# Binding an exposed strand on a Bacillus recombinase domain

An exposed β-strand offers backbone hydrogen bonds to a partner, but only if the partner's side chains also suit the surrounding surface. On the resolvase/invertase-type recombinase catalytic domain-containing protein from Bacillus, such a strand lies beside helices bearing acidic, polar and hydrophobic groups, all of which a nanobody had to accommodate. The structures and binding outcomes described here were computed, not measured.

Target sequence: MIYGYVRKSSEIQKPMLLKNIEELNQAGAEKVYCEIASESSEEKQALNELIAGLKSGDEVYLLGFNHLSRNESEVKSILEEIKARGAETKVLTK

Starting nanobody: EVQLLESGGGEVQPGGSLRLSCAASGFAVSDNVMSWYRQAPGKQREWVSTIKPDGSTTYAESVKGRFTISRDNAKNTLYLQMSSLRAEDTAVYYCAKKQTTYRPRDMIVDWYWGQGTLVTVKP

Backbone model:
Amino acid sequence: MIYGYVRKSSEIQKPMLLKNIEELNQAGAEKVYCEIASESSEEKQALNELIAGLKSGDEVYLLGFNHLSRNESEVKSILEEIKARGAETKVLTK
Amino acid sequence: EVQLLESGGGEVQPGGSLRLSCAASGFAVSDNVMSWYRQAPGKQREWVSTIKPDGSTTYAESVKGRFTISRDNAKNTLYLQMSSLRAEDTAVYYCAKKQTTYRPRDMIVDWYWGQGTLVTVKP
């Protein structure tokens, strides 16, 4: 399955969240997990749920790695977990 | 009880035209984001076109200028007018209704799918 993930840190960004969901759907994402959450991993419930459900052959579409985290070492850890479940990550470029 | 029933598929010569229909029940087409997707043999399902409640439309680059999405709100029916058909347009075409699940801190966007209608463009 092709998943998408979008995160914004503030309710003010909600209109952009909806636009980002559309961009992911148009790129081929079949199911999109979205949340307004801070950088804390405890607050990224939708991302954690997405990862927990990944199966071999799945793909995760992102509009940028910053959606996973602003912390580069955390991004790397998340990408490694996705890969360990047999899934791949694709960052969409314009 | 969302139901989507596609029709209008068939065989056509290159350069020909078809109009696909999707009869909807359990919801109003006019109130929802509606899309067409297609799946060619051995390929992933790809997005074709979307119409939003406000009537705005968008198209995949591969079909721009050749395909037109529309709806008839009185008949609760979504359409895809296809013209200048090519061999690479051969696929099963799916009508899709956007489904958003809202939760306190997040949401999940998914789709209800029809069973599809086959379009074959002869070589």
């Amino acid at each position: 399955m092709i998943y998408g993930y979008v995160r914004k840190s503030s309710e003010i960004q909600k209109p952009m969240l909806l636009k980002n969901i559309e961009e992911l759907n148009q790129a081929g994402a079949e199911k999109v997990y979205c949340e307004i959450a801070s950088e804390s991993s405890e607050e990224k419930q939708a991302l954690n749920e997405l990862i927990a459900g990944l199966k071999s052959g799945d793909e995760v579409y992102l509009l940028g790695f910053n959606h996973l985290s602003r912390n580069e070492s955390e991004v790397k850890s998340i990408l490694e977990e996705i890969k360990a479940r047999g899934a791949e990550t694709k960052v969409l470029t314009k | 009880e969302v139901q989507l029933l596609e029709s209008g598929g068939g065989e056509v010569q290159p350069g020909g035209s078809l109009r696909l229909s999707c009869a909807a029940s359990g919801f109003a087409v006019s109130d929802n984001v509606m899309s067409w997707y297609r799946q060619a043999p051995g390929k992933q399902r790809e997005w074709v076109s979307t119409i939003k409640p406000d009537g705005s439309t968008t198209y995949a680059e591969s079909v721009k200028g050749r395909f037109t999405i529309s709806r008839d709100n009185a008949k609760n029916t979504l359409y895809l007018q296809m013209s200048s058909l090519r061999a690479e347009d051969t696929a099963v075409y799916y009508c899709a209704k956007k489904q958003t699940t809202y939760r306190p801190r997040d949401m999940i966007v998914d789709w209800y799918w029809g069973q599809g209608t086959l379009v074959t463009v002869k070589p």

Numbering is sequential along each chain and follows no antibody scheme. Initially, the binder's CDR3 ran along the strand, with M107 and V109 making backbone hydrogen bonds to target C34 and V32. Binder K52 and R103 formed salt bridges with target E22 and E49. Each trial applied substitutions to the working design, the best nanobody up to that point.

## CDR3 along the target strand

Trial 1 combined T to N at position 58 in CDR2 with R to N at 103, M to W at 107 and I to T at 108 in CDR3. It ranked far worse. No reliable complex emerged, so only the old contacts could be interpreted. The substitutions removed the charge facing target E49, enlarged the side chain against C34 and made the one against K31 and Y33 more polar; any could have contributed.

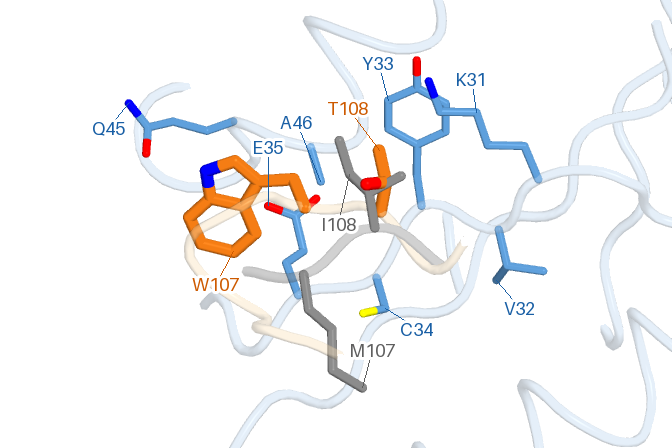
M to W at 107 and I to T at 108 near target K31, Y33 and C34, with old side chains gray, new ones orange and target residues blue. Here and below, any dashes link polar atoms that lie close in one sampled model; the text counts only contacts that most of the models share.

In trial 2, I to L at position 108 and V to W at 109 lowered predicted affinity. Binder V109 had rested against target I21 while bonding to the V32 backbone. A bulky indole may not have fitted between such closely paired chains, although the variant's placement was uncertain.

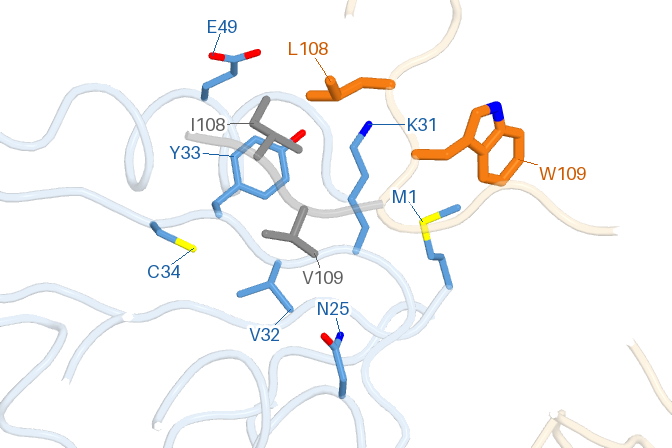
V to W at 109 and I to L at 108, laid onto the earlier design's pose, near target K31, V32 and Y33.

Trial 3 introduced R to H at position 103, R to E at 105, D to Y at 106 and I to M at 108, and ranked worse. Its binding geometry was unresolved. Losing two arginines and adding a glutamate plausibly suited the loop poorly to target E35, E43 and E49, even with binder D106 removed.

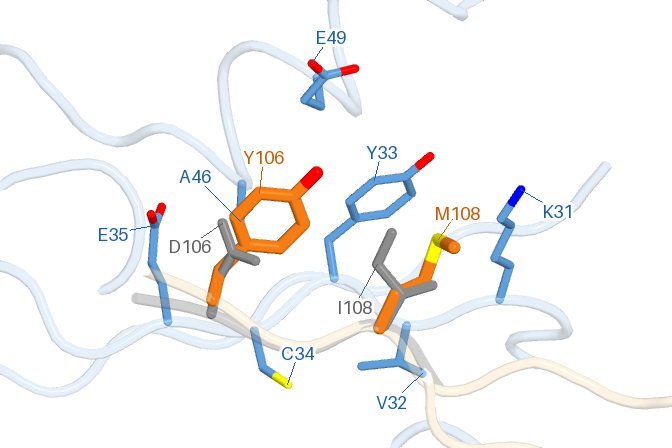
D to Y at 106 and I to M at 108 near target Y33, E35 and A46.

With W to L at position 111 alone, trial 4 raised predicted affinity and became the working design. The tryptophan had only grazed target N25 and E30, whereas leucine made a backbone hydrogen bond to E30, extending the strand pairing. The binder framework also gained hydrogen bonds, from Y37 to the target N25 backbone and from Q44 to target Y61. The smaller side chain probably let the chains settle closer together.

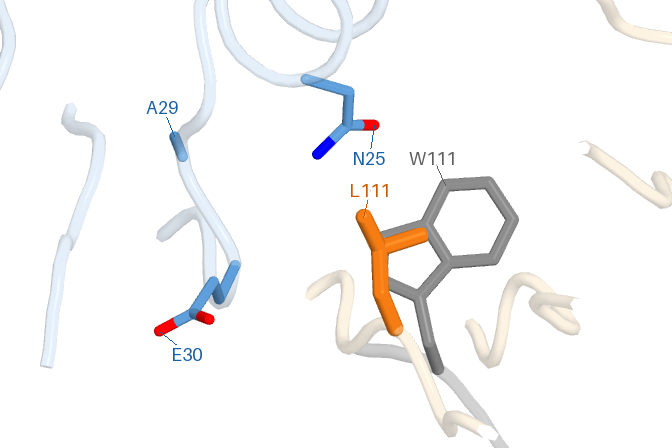
W to L at 111 beside target N25, A29 and E30.

Trial 5 changed T to N at position 58, R to H at 105, D to P at 106 and V to W at 109. Predicted affinity fell sharply, and the binder could not be placed reliably. Proline might have distorted the loop next to the backbone bond between binder R105 and target I36, while tryptophan again put bulk where valine had met target I21.

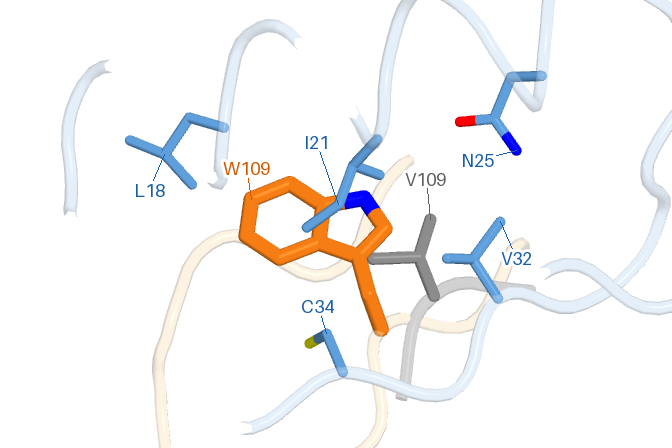
V to W at 109 among target L18, I21, N25 and V32.

The substitutions of trial 6 were S to R at position 30, T to I at 57, R to N at 105 and D to E at 110. The variant ranked better, and all four were kept. Positions 30 in CDR1 and 57 in CDR2 had no lasting target contact before or after. Binder N105 preserved the backbone bond to target I36, and E110 still lay against target K31, though at this stage without the aspartate's salt bridge. These contacts did not explain the gain.

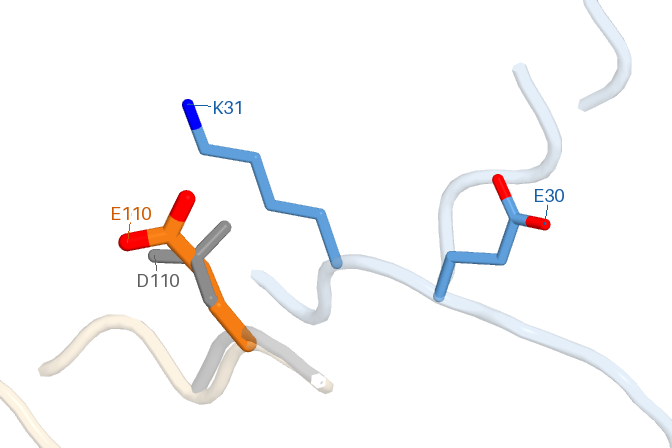
D to E at 110 beside target E30 and K31.

Trial 7 paired V to L at position 109 with L to F at 111 and ranked far worse. Both positions had made backbone bonds, to target V32 and E30 respectively, and both side chains grew. Crowding of the paired strands was a plausible cause, but there was no dependable structure to support it.

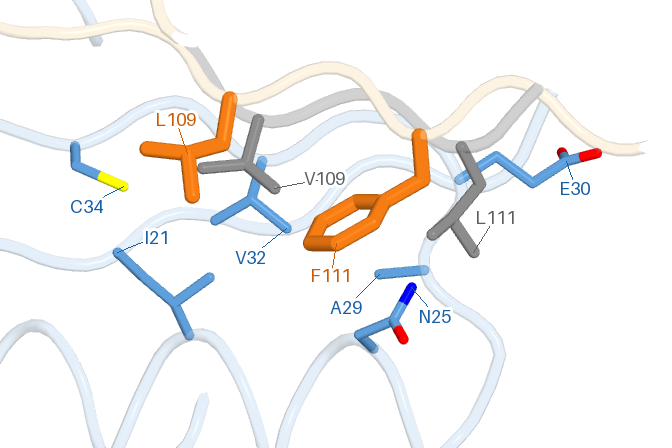
V to L at 109 and L to F at 111 near target I21, N25, E30 and V32.

## The acidic residues around the strand

In trial 8, N to H at position 105, D to Y at 106, M to T at 107 and E to D at 110 reduced predicted affinity. Binder Y106 replaced a carboxylate close to target E35 and spread across Y33, E35, Q45, A46 and E49. Binder D110 formed a salt bridge with target K31, and T107 kept the backbone bond to C34. However, H105 lay against target Q45 and no longer bonded to I36, a loss that may have outweighed the added contacts.

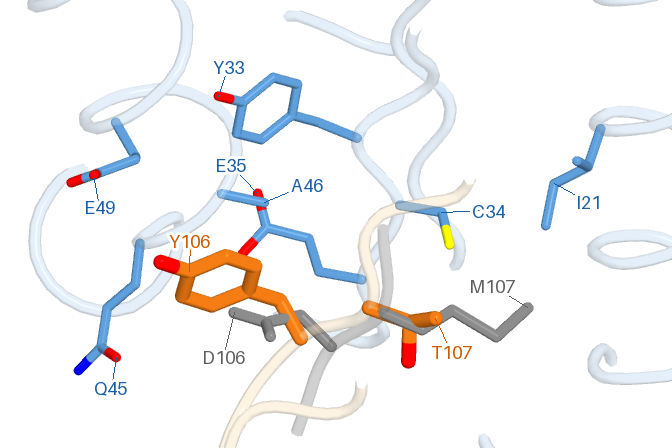
D to Y at 106 and M to T at 107 near target Y33, C34, E35 and E49.

Trial 9 substituted K to F at position 52, S to G at 56, K to R at 98 and D to G at 106, leaving the ranking essentially unchanged. Binder F52 touched target E22 but could not pair with its charge; R98 took over that salt bridge. Glycine at 106 removed the like charge near target E35 along with most of the local packing, and position 56 stayed out of contact. Framework R45 lost a salt bridge to target E30. Gains and losses may have cancelled, and nothing was retained.

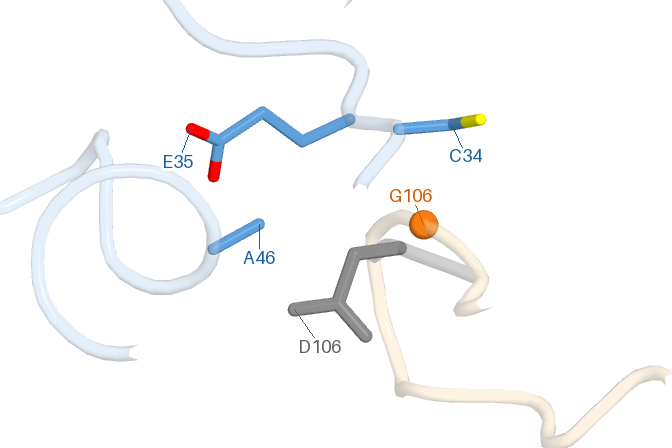
D to G at 106 near target C34, E35 and A46.

Trial 10 made one substitution, R to H at position 103, and predicted affinity dropped steeply. Histidine, shorter and mostly uncharged, lost the salt bridge to target E49. Binder D106 now sat close to that same acid, and the backbone bond from N105 to target I36 disappeared. The arginine thus appeared both to offset negative charge and to hold this end of the loop in place.

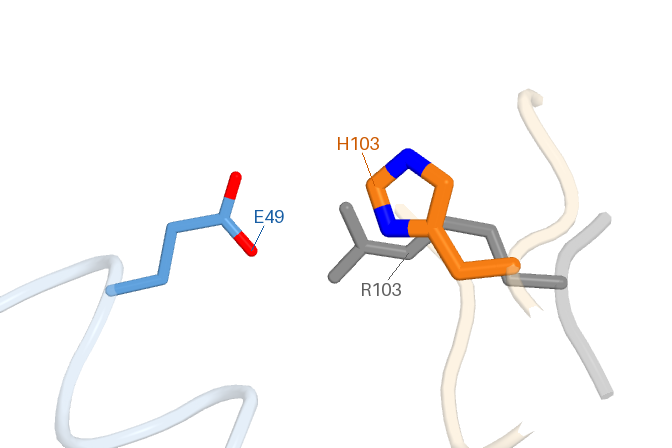
R to H at 103 with target E49.

Trial 11 brought together K to L at position 98, I to Q at 108, V to G at 109 and L to H at 111. It ranked far worse and gave no trustworthy complex. Hydrophobic side chains that had met target K31, Y33 and I21 were lost, and glycine probably made the pairing segment more flexible.

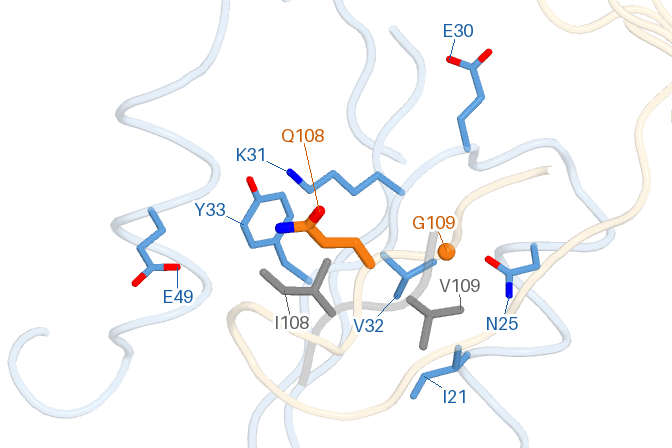
V to G at 109 and I to Q at 108 near target I21, K31 and Y33.

## The helix face and adjoining loop

In trial 12, V to T at position 33 and T to Q at 58 increased predicted affinity, and both were carried forward. Binder T58 had only brushed target E22, whereas the longer glutamine reached Q26 and formed a hydrogen bond. Position 33 in CDR1 made no persistent contact, and the salt bridge from binder R45 to target E30 was lost. The new bond was a plausible source of the gain, but neither substitution was tested alone.

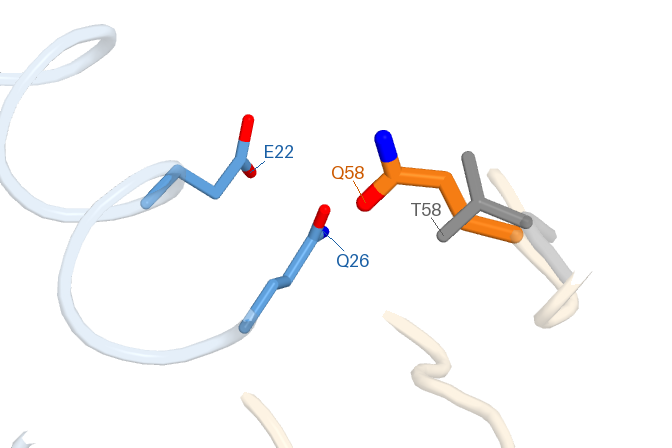
T to Q at 58 beside target E22 and Q26.

Trial 13, K to L at position 52 with L to F at 111, ranked far worse. Leucine gave up the salt bridge to target E22. Phenylalanine kept the backbone bond to target E30 and added contacts with I21 and N25, but framework Y37, Q44 and W47 lost their respective interactions with target N25, Y61 and Q26. The ring may have held the framework away, as the original tryptophan seemed to.

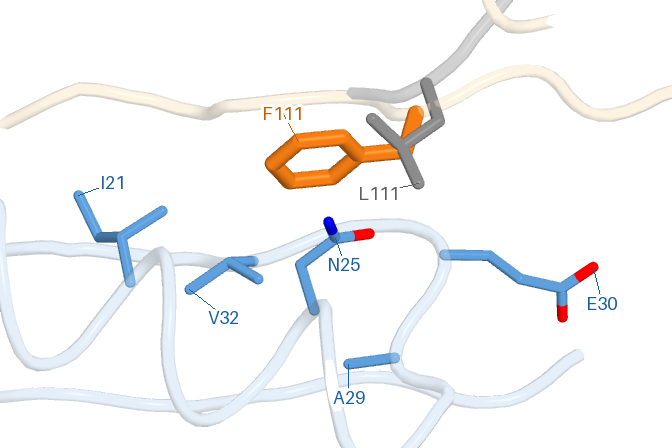
L to F at 111 near target I21, N25 and E30.

## Strand side chains and the periphery

Trial 14 changed Y to T at position 102, R to S at 103, I to W at 108 and L to V at 111, with a large fall in predicted affinity. No convincing arrangement was found. Binder Y102 had made no stable contact, but serine at 103 removed the charge partnering target E49, and the altered shapes at 108 and 111 may have compounded that loss.

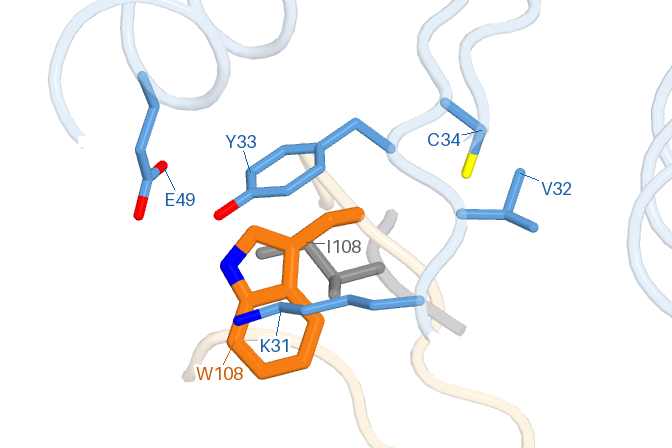
I to W at 108 near target K31, Y33 and E49.

After I to V at position 108 in trial 15, predicted affinity held steady, and the working design stood. Valine lay against target K31 and Y33 as isoleucine had, suggesting that the extra carbon contributed little.

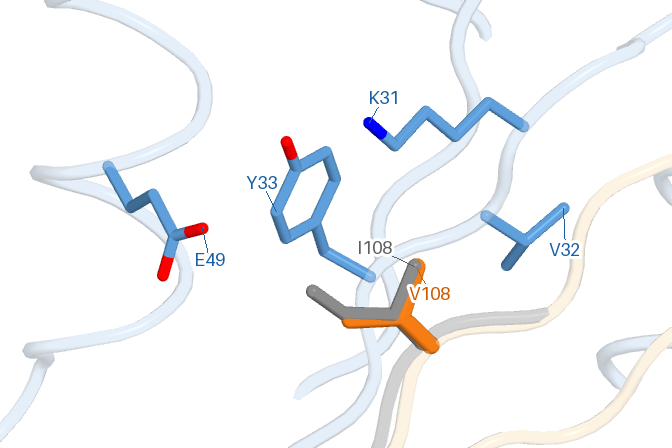
I to V at 108 beside target K31 and Y33.

Trial 16, A to T at position 28, ranked about level and was not adopted. Neither side chain at this CDR1 position engaged the target.

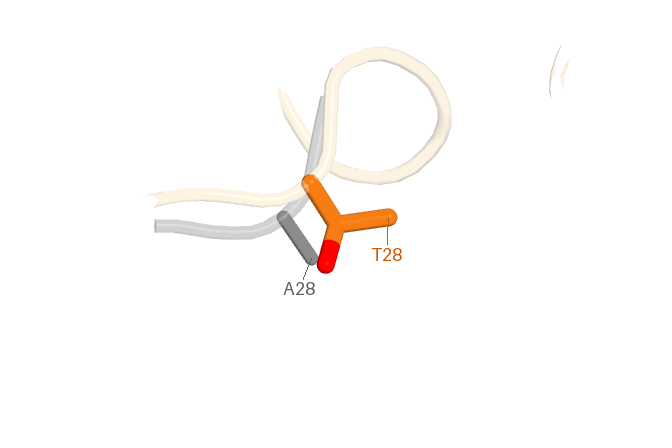
A to T at 28, with no target residue near enough to draw.

Trial 17 joined K to L at position 52 with I to V at 108. The ranking hardly moved, and neither was kept. Valine preserved the packing on target K31 and Y33. Position 52 lost its salt bridge to target E22, but binder K98 took it up and also bonded to target N25, while binder R45 regained target E30. This apparent compensation pointed to F111 as the likelier cause of the fall in trial 13.

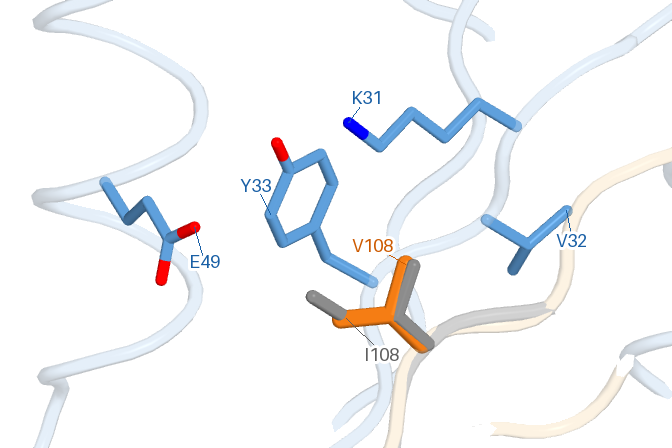
I to V at 108 near target K31, V32 and Y33.

## The interface as a whole

The best design was that of trial 12, which carried the substitutions of trials 4, 6 and 12 and ranked far better than the start. Its interface was confidently predicted and included a salt bridge from binder E110 to target K31.

Final nanobody: EVQLLESGGGEVQPGGSLRLSCAASGFAVRDNTMSWYRQAPGKQREWVSTIKPDGSIQYAESVKGRFTISRDNAKNTLYLQMSSLRAEDTAVYYCAKKQTTYRPNDMIVELYWGQGTLVTVKP

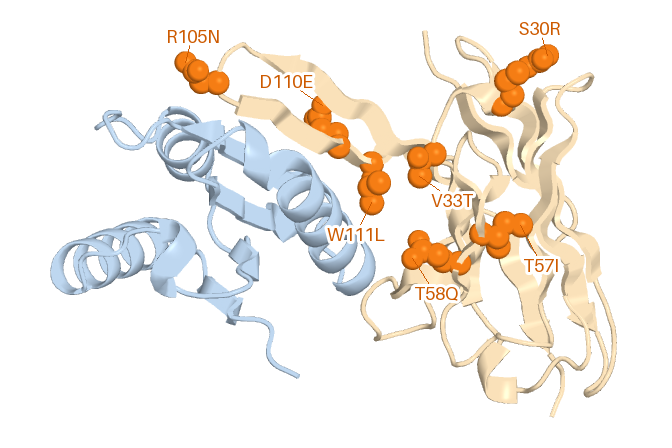
The final complex, with the target pale blue, the binder pale orange and side chains that differ from the start as orange spheres.

The predictions favored a CDR3 whose backbone at 105, 107, 109 and 111 paired with target I36, C34, V32 and E30. The preferred side chains along it were mostly nonpolar and not aromatic: methionine at 107, isoleucine or valine at 108, valine at 109 and leucine at 111, although 107 and 109 were never varied alone. Around this core, the predictions favored arginine at 103 for target E49, a positive residue at 52 or 98 for E22, an acid at 110 for K31 and possibly glutamine at 58 for Q26. They argued against losing R103, enlarging position 109 or placing an aromatic ring at 111. Added side-chain packing did not improve predicted affinity when backbone pairing or framework contacts were lost with it.